Client: The target is the enamine deaminase RidA from Alphaproteobacteria: MDPAHLPHLDPALPFSAAVTAGGLVLLSGEIGVDAQGRLPDLLEDQAALLFANIERTLSRLGLDRSAIVKCTVMLADMADWDQFNRVYSRFFEGLPAPARSAFGCSGLALGAKVEMECIAVTR

The starting minibinder is: RKWKEAGYRFFLLGNLLTVFSPDGEMLVTIKKKDINEELEAWLKELAKEKKVKYSFTYKDDELSLTVYEEEN

Predicted starting complex, target first:
């Protein structure tokens, strides 16, 4: 079966918002940009927006956060680990926790403090 | 006259409320502490521009928000 591509809402970006293949939905990484395309200063606010952006992509596919089975978290500074985990835990509150990898990196797009990508399942 | 949900989505996590249009455009981000002052003002402008109705309460840290459009 051929993959199904969900276009990114920003047509200037050279990647899909998600690709569905073999019952899996592979979401592009998201960062915490607001309605004006700006990153708030606080990690906590960037994380909340990042999760909002992921929920948007899922809803375009008729899914919600309960469909997520894997997360990959990228932090520009591992000192933000505990604060990110607090927001992350609230996002998945009441749900089975997805599988996860999390690690530090030398930098993220637009100087973001955090980026996350997900794998979900179709229903 | 009948009214149906217009497909607007709302996402409240941490200290931020985010509002998305039916086609996924992020329309506004409001700090949680400002919801009572800013959200209804924003909804009133939306209602005028898009000819929609809304139902909104924010009480005891719980938000209930629905936007309706006229059914054809």
């Amino acid at each position: 079966m051929d993959p199904a591509h969900l276009p990114h809402l920003d047509p200037a970006l050279p990647f899909s918002a998600a690709v569905t293949a073999g019952g899996l939905v592979l979401l592009s990484g998201e960062i915490g940009v607001d309605a004006q395309g700006r990153l708030p200063d606080l990690l906590e606010d960037q994380a909340a927006l990042l999760f909002a952006n992921i929920e948007r992509t899922l809803s375009r596919l008729g899914l919600d956060r309960s469909a997520i089975v894997k997360c990959t978290v990228m932090l520009a500074d591992m000192a933000d680990w505990d604060q990110f985990n607090r927001v992350y835990s609230r996002f998945f509150e009441g749900l089975p926790a997805p599988a996860r990898s999390a690690f530090g990196c030398s930098g993220l797009a637009l100087g973001a403090k955090v980026e996350m990508e997900c794998i979900a399942v179709t229903r | 006259r009948k009214w149906k949900e217009a497909g607007y989505r709302f996402f409240l996590l941490g200290n931020l409320l985010t509002v998305f249009s039916p086609d996924g455009e992020m329309l506004v981000t409001i700090k949680k502490k400002d919801i009572n002052e800013e959200l209804e003002a924003w909804l009133k402008e939306l209602a005028k521009e898009k000819k929609v109705k809304y139902s909104f309460t924010y009480k005891d840290d719980e938000l209930s928000l629905t936007v309706y459009e006229e059914e054809n």

Consultant: Every structure here is computed, and every effect on binding is inferred from those models rather than measured.

Client: For predicted binding, is the binder's R9I variant an upgrade or a downgrade?

Consultant: A predicted upgrade. R9, on binder strand 2, rests against the target's S59, while isoleucine only grazes it. Added contact therefore doesn't explain the gain, though a β-branched side chain may suit the strand better than a long, flexible arginine. This variant becomes the working design.

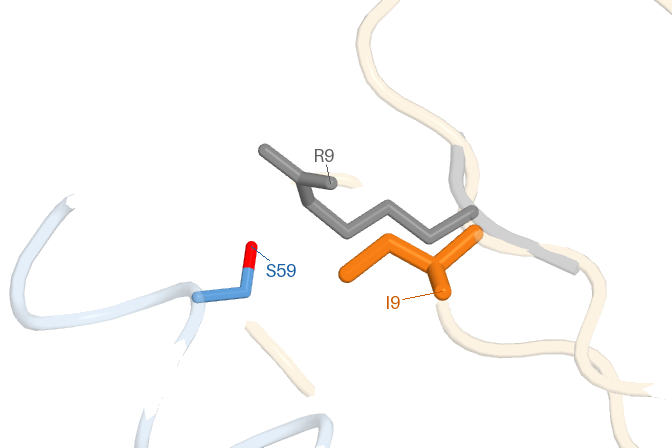
R9I beside target S59, with the old side chain in gray, the new one in orange and the target's residues in blue. These views use one predicted model apiece and draw its polar contacts as dashes; the description keeps to bonds found in a majority of the models.

Client: Is I9T/F11I/F20L/D23L expected to make this a weaker binder?

Consultant: Yes, weaker in the models. On the binder, T9 brushes target E55 instead of S59, and I11 keeps target A52 and E55 but loses F51 and F91. L20 leaves target A52 and R56 for E55, and loop position 23 shifts its faint contact from target L9 to R60.

Binder N15 gains hydrogen bonding to target D45, but binder G24 loses its backbone hydrogen bond to target R56. Loosening the hold on R56 may be the cost, although no single swap can be blamed. The working design stays.

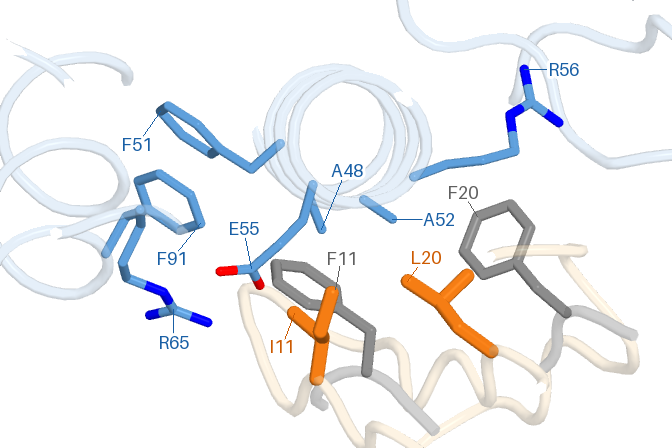
F11I and F20L near target F51, A52, E55, R56 and F91.

Client: Is the F11V variant predicted to bind the target worse?

Consultant: No, it's predicted to bind better. The ring on strand 2 reaches target F51, A52, E55 and F91, whereas valine keeps just A52 and E55. Meanwhile, binder I9 settles against target S59. Perhaps a smaller side chain lets the strand sit more comfortably on the target's helix. Isoleucine gave up the same aromatic contacts, but its companion swaps obscured its own effect. F11V is carried forward.

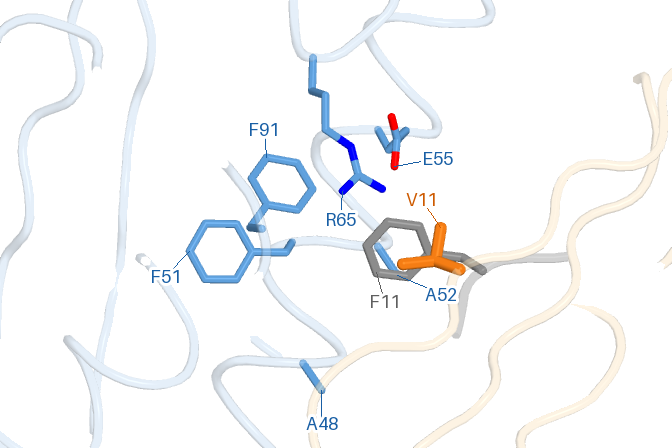
F11V with target F51, A52, E55 and F91.

Client: Is D23Q/V28I/T29V/W42F a neutral change as far as modelled binding goes?

Consultant: No, it's predicted to be beneficial. On binder strand 4, T29 only skims target L49, while V29 sits against it, and binder M26 gives up its own contact there. Replacing a hydroxyl with a methyl plausibly suits that leucine. Binder Q23 keeps a light touch on target L9 and adds one on R60. Positions 28 and 42 have no lasting target contact before or after. The credit can't be divided, and all four swaps join the working design.

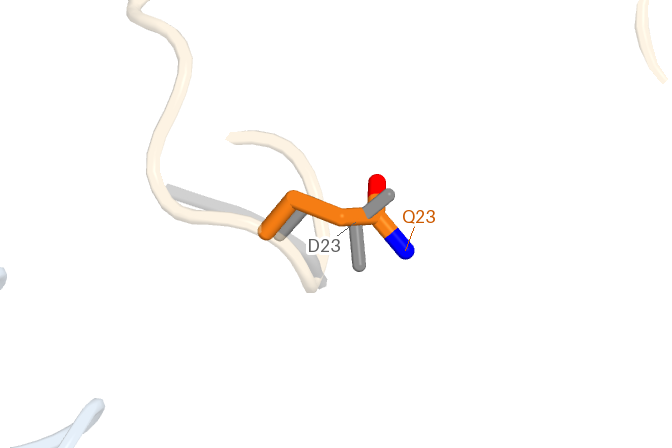
D23Q, with no target residue near enough to draw.

Client: Assess whether I30L damages predicted binding.

Consultant: It doesn't; computed binding is stable. Neither isoleucine nor leucine at this strand 4 position engages the target, and the two are alike in size and hydrophobicity. The working design keeps I30.

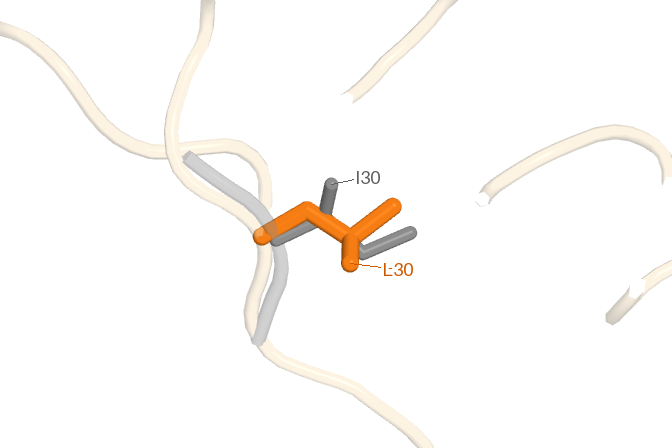
I30L, with no target residue within drawing range.

Client: Would S64T/E69K be expected to bind any differently from the working design?

Consultant: Yes, more weakly, by prediction. Both positions lie on binder strand 6, and neither holds a contact with the target in either form, so contacts don't explain the loss. Reversing a charge could matter indirectly, but that is a guess. Both swaps are dropped.

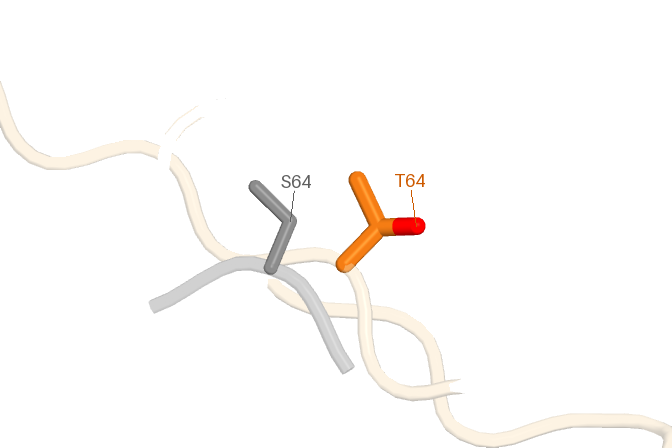
S64T, with no target residue close enough to show.

Client: In the models, is M26D an upgrade or a downgrade for binding?

Consultant: A predicted downgrade. Binder M26 lies in a loop, against the target's loop residues D34 and A35. Aspartate keeps A35, loses D34 and forms a salt bridge with target R56. That bridge apparently doesn't repay the loss of methionine's nonpolar surface, and a carboxylate near target D34 may be unwelcome. M26 stays.

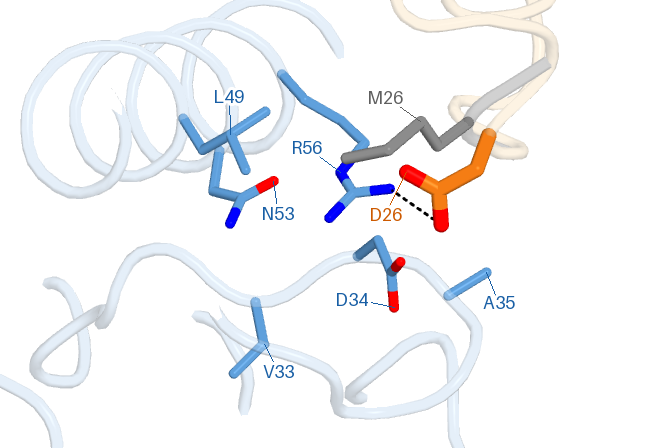
M26D among target D34, A35, L49 and R56.

Client: Does F10Y/F56W make this a weaker binder in the predictions?

Consultant: No, a stronger one, as modelled. Binder positions 10 and 56, on strands 2 and 5, make no consistent contact with the target before or after. The larger aromatics might steady the binder's own sheet, but the interface offers no explanation, and neither swap is isolated. Both enter the working design.

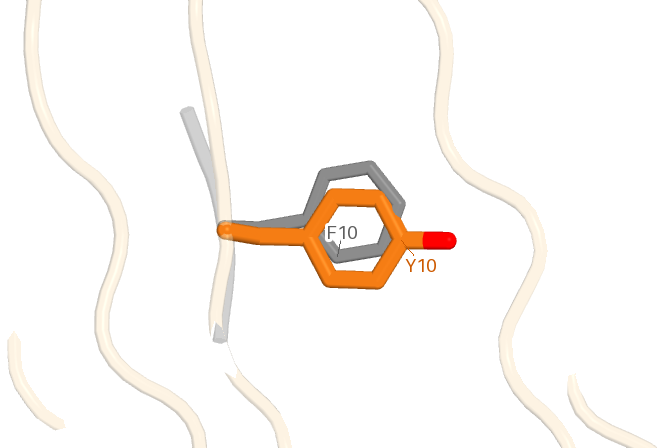
F10Y, with no target residue near enough to appear.

Client: Is the L16Y/F20Y/M26D/I28V variant going to bind worse, by prediction?

Consultant: Yes, far worse in the models, which no longer place the binder reliably. In the working design, L16 on strand 3 lies against target D45, A48 and L49, F20 against A52 and R56, and M26 against D34 and A35. Binder I28 has no regular target contact. M26D is already unfavorable alone, and the tyrosines may add bulk or hydroxyls that these sites can't accommodate. None is kept.

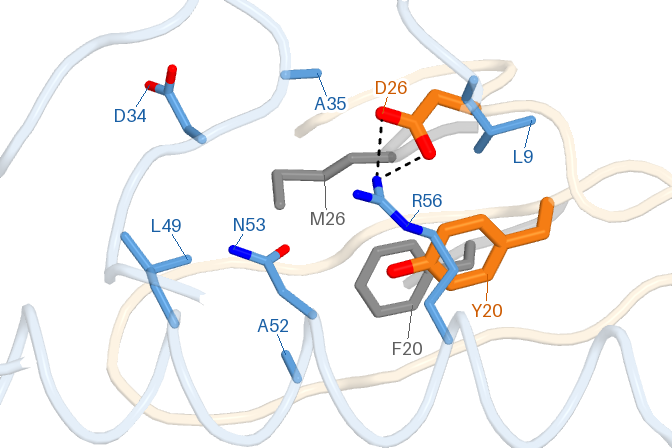
M26D and F20Y near target D34, A35, A52 and R56.

Client: Is I9T/V11E/L13V/L16Q neutral for expected binding?

Consultant: No, it's predicted to be severely detrimental, and no trustworthy docking arrangement emerges. Before the swaps, binder I9 meets target S59, and V11 meets A52 and E55. Binder L13 nestles among target A48, F51, V87, R90 and F91, with L16 alongside. The variant shrinks L13 and makes the others polar, including a glutamate that could repel target E55. Stripping this hydrophobic face is the likely cause, and the working design is unchanged.

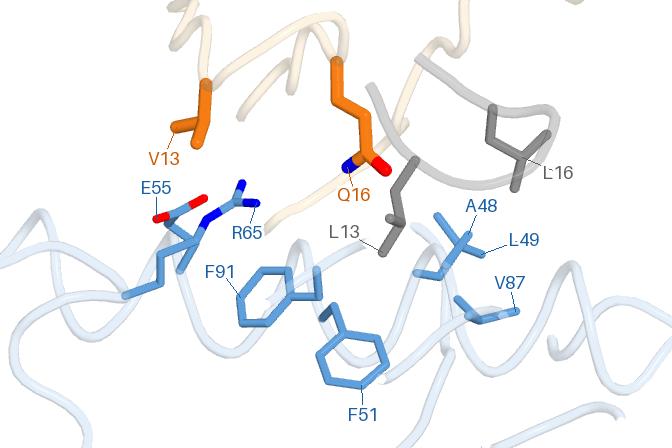
L13V and L16Q, laid onto the earlier design's pose, with target A48, L49, F51, V87 and F91.

Client: Assess whether L13F harms binding in the models.

Consultant: It does; predicted binding suffers badly. Phenylalanine on strand 2 reaches the same target residues as leucine: A48, F51, V87, R90 and F91. The identity of the neighbors thus explains nothing. I infer that this mostly hydrophobic pocket is selective for shape and takes a rigid ring poorly. L13 is retained.

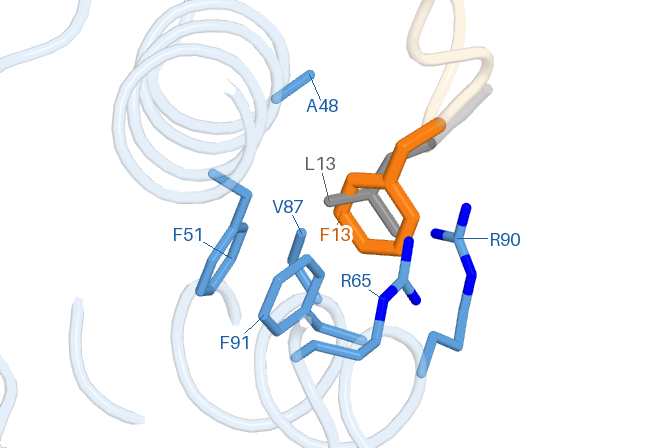
L13F among target A48, F51, V87, R90 and F91.

Client: Would L13F/T18M/F20W/V29M leave modelled binding any different from that of the working design?

Consultant: Yes, it's predicted to be much weaker, with no dependable placement on the target. Every swap enlarges an interface side chain of the binder: L13 in its pocket, T18 over target A52, F20 over A52 and R56, and V29 beside L49. Crowding is plausible, but L13F does great harm alone, so this says little about the others. The variant is set aside.

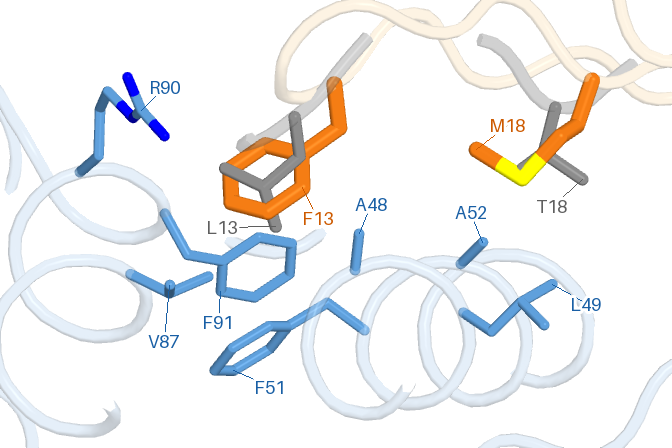
L13F and T18M near target A48, F51, A52, V87 and F91.

Client: Does L16D come out as an upgrade or a downgrade for predicted binding?

Consultant: A large predicted downgrade, leaving the binder's position uncertain. Leucine covers target A48 and L49 and touches D45. Aspartate would remove that nonpolar cover and bring a negative charge close to D45. The tyrosine and glutamine variants also fit a preference for an aliphatic side chain here, though only this one isolates the position. L16 remains.

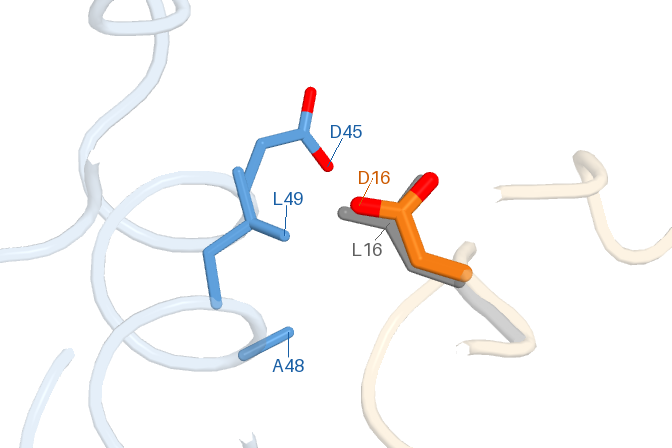
L16D beside target D45, A48 and L49.

Client: Is K32R/D61A predicted to make this a weaker binder?

Consultant: No, computed binding is essentially unchanged. K32, on binder helix 1, puts a positive charge near target R90, and the binder's loop residue D61 lightly touches that same arginine. Neither replacement maintains a target contact. Losing a repulsion and an attraction may cancel out, or both may be minor. The working design keeps K32 and D61.

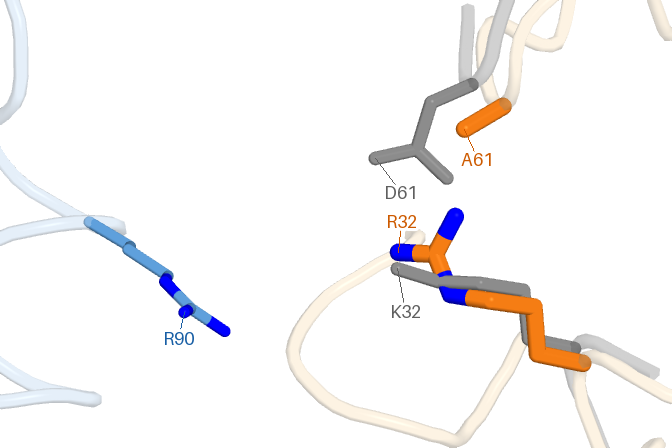
K32R and D61A with target R90.

Client: Is the V11F/Q23F/M26Y/K32N variant expected to bind worse?

Consultant: Yes, far worse by prediction, and the modelled complex is too uncertain to read new contacts from. V11F reverses an earlier favorable swap over target A52 and E55. The other rings replace binder Q23, which skims target L9 and R60, and binder M26, which rests on D34 and A35. K32N removes the like charge near target R90. Added bulk may outweigh any such relief, but the swaps can't be separated. None is adopted.

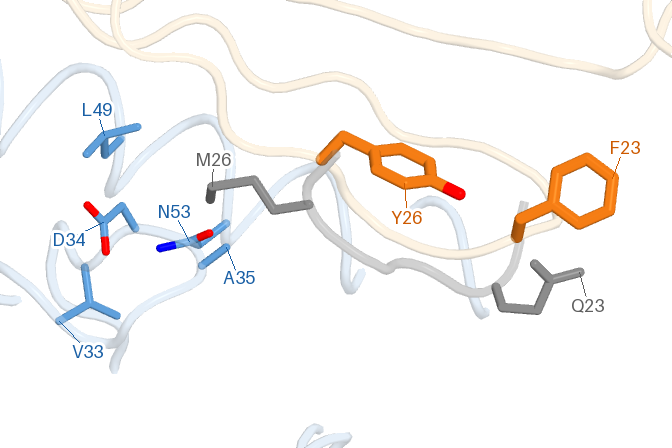
M26Y and Q23F, laid onto the earlier design's pose, with target V33, D34, A35 and L49.

Client: Is N15L neutral as far as predicted binding goes?

Consultant: No, it's strongly detrimental in the models, which find no convincing bound arrangement. N15, in the loop between binder strands 2 and 3, hydrogen-bonds to target E44. Leucine's side chain can't do that, and would present a greasy surface to an acidic patch. Asparagine may also help shape the turn. N15 stays.

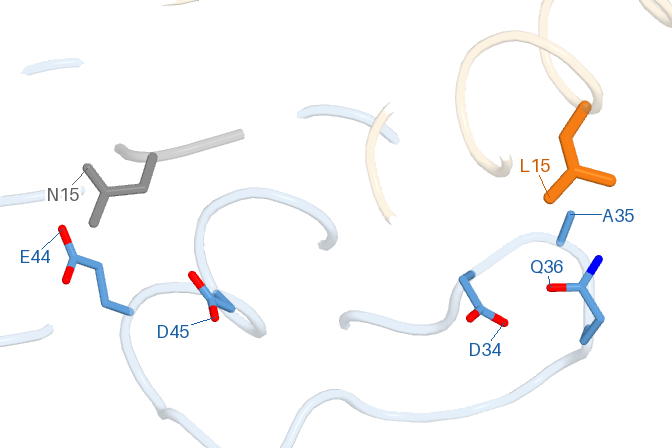
N15L, laid onto the earlier design's pose, near target E44 and D45.

Client: Which design is best overall?

Consultant: The one carrying R9I/F10Y/F11V/D23Q/V28I/T29V/W42F/F56W. It is predicted to bind far better than the start, with a confidently modelled interface.

Its sequence is: RKWKEAGYIYVLLGNLLTVFSPQGEMLIVIKKKDINEELEAFLKELAKEKKVKYSWTYKDDELSLTVYEEEN

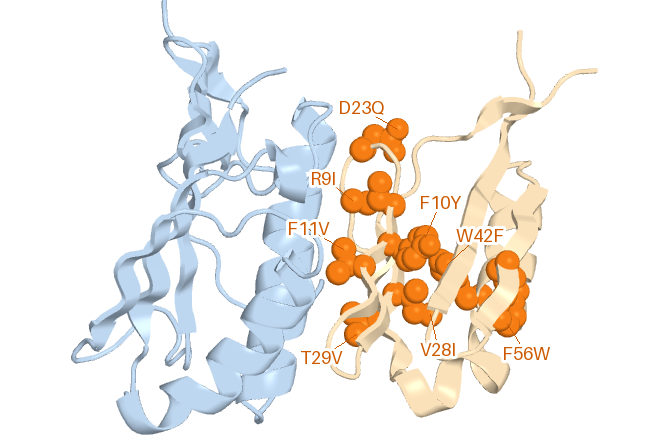
The whole final complex, with the target in pale blue, the binder in pale orange and the side chains that differ from the start as orange spheres.

Client: What does this target want from a binder?

Consultant: The predictions favor a sheet presenting modestly sized, mostly hydrophobic side chains to the target's helices. The clearest preferences are binder L13 in the pocket around target F51, V87 and F91, L16 over A48 and L49, and the polar N15 bonding to E44. Single swaps also favor isoleucine at binder position 9 by target S59, valine at 11 over A52 and E55, and methionine at 26 against D34 and A35.

Binder T18 and F20 cover target A52, V29 meets L49, and the G24 backbone bonds to R56, although none of these is tested alone. The models argue against aromatic rings at binder positions 11 and 13, aspartate at 16 or 26, and a hydrophobic replacement for N15.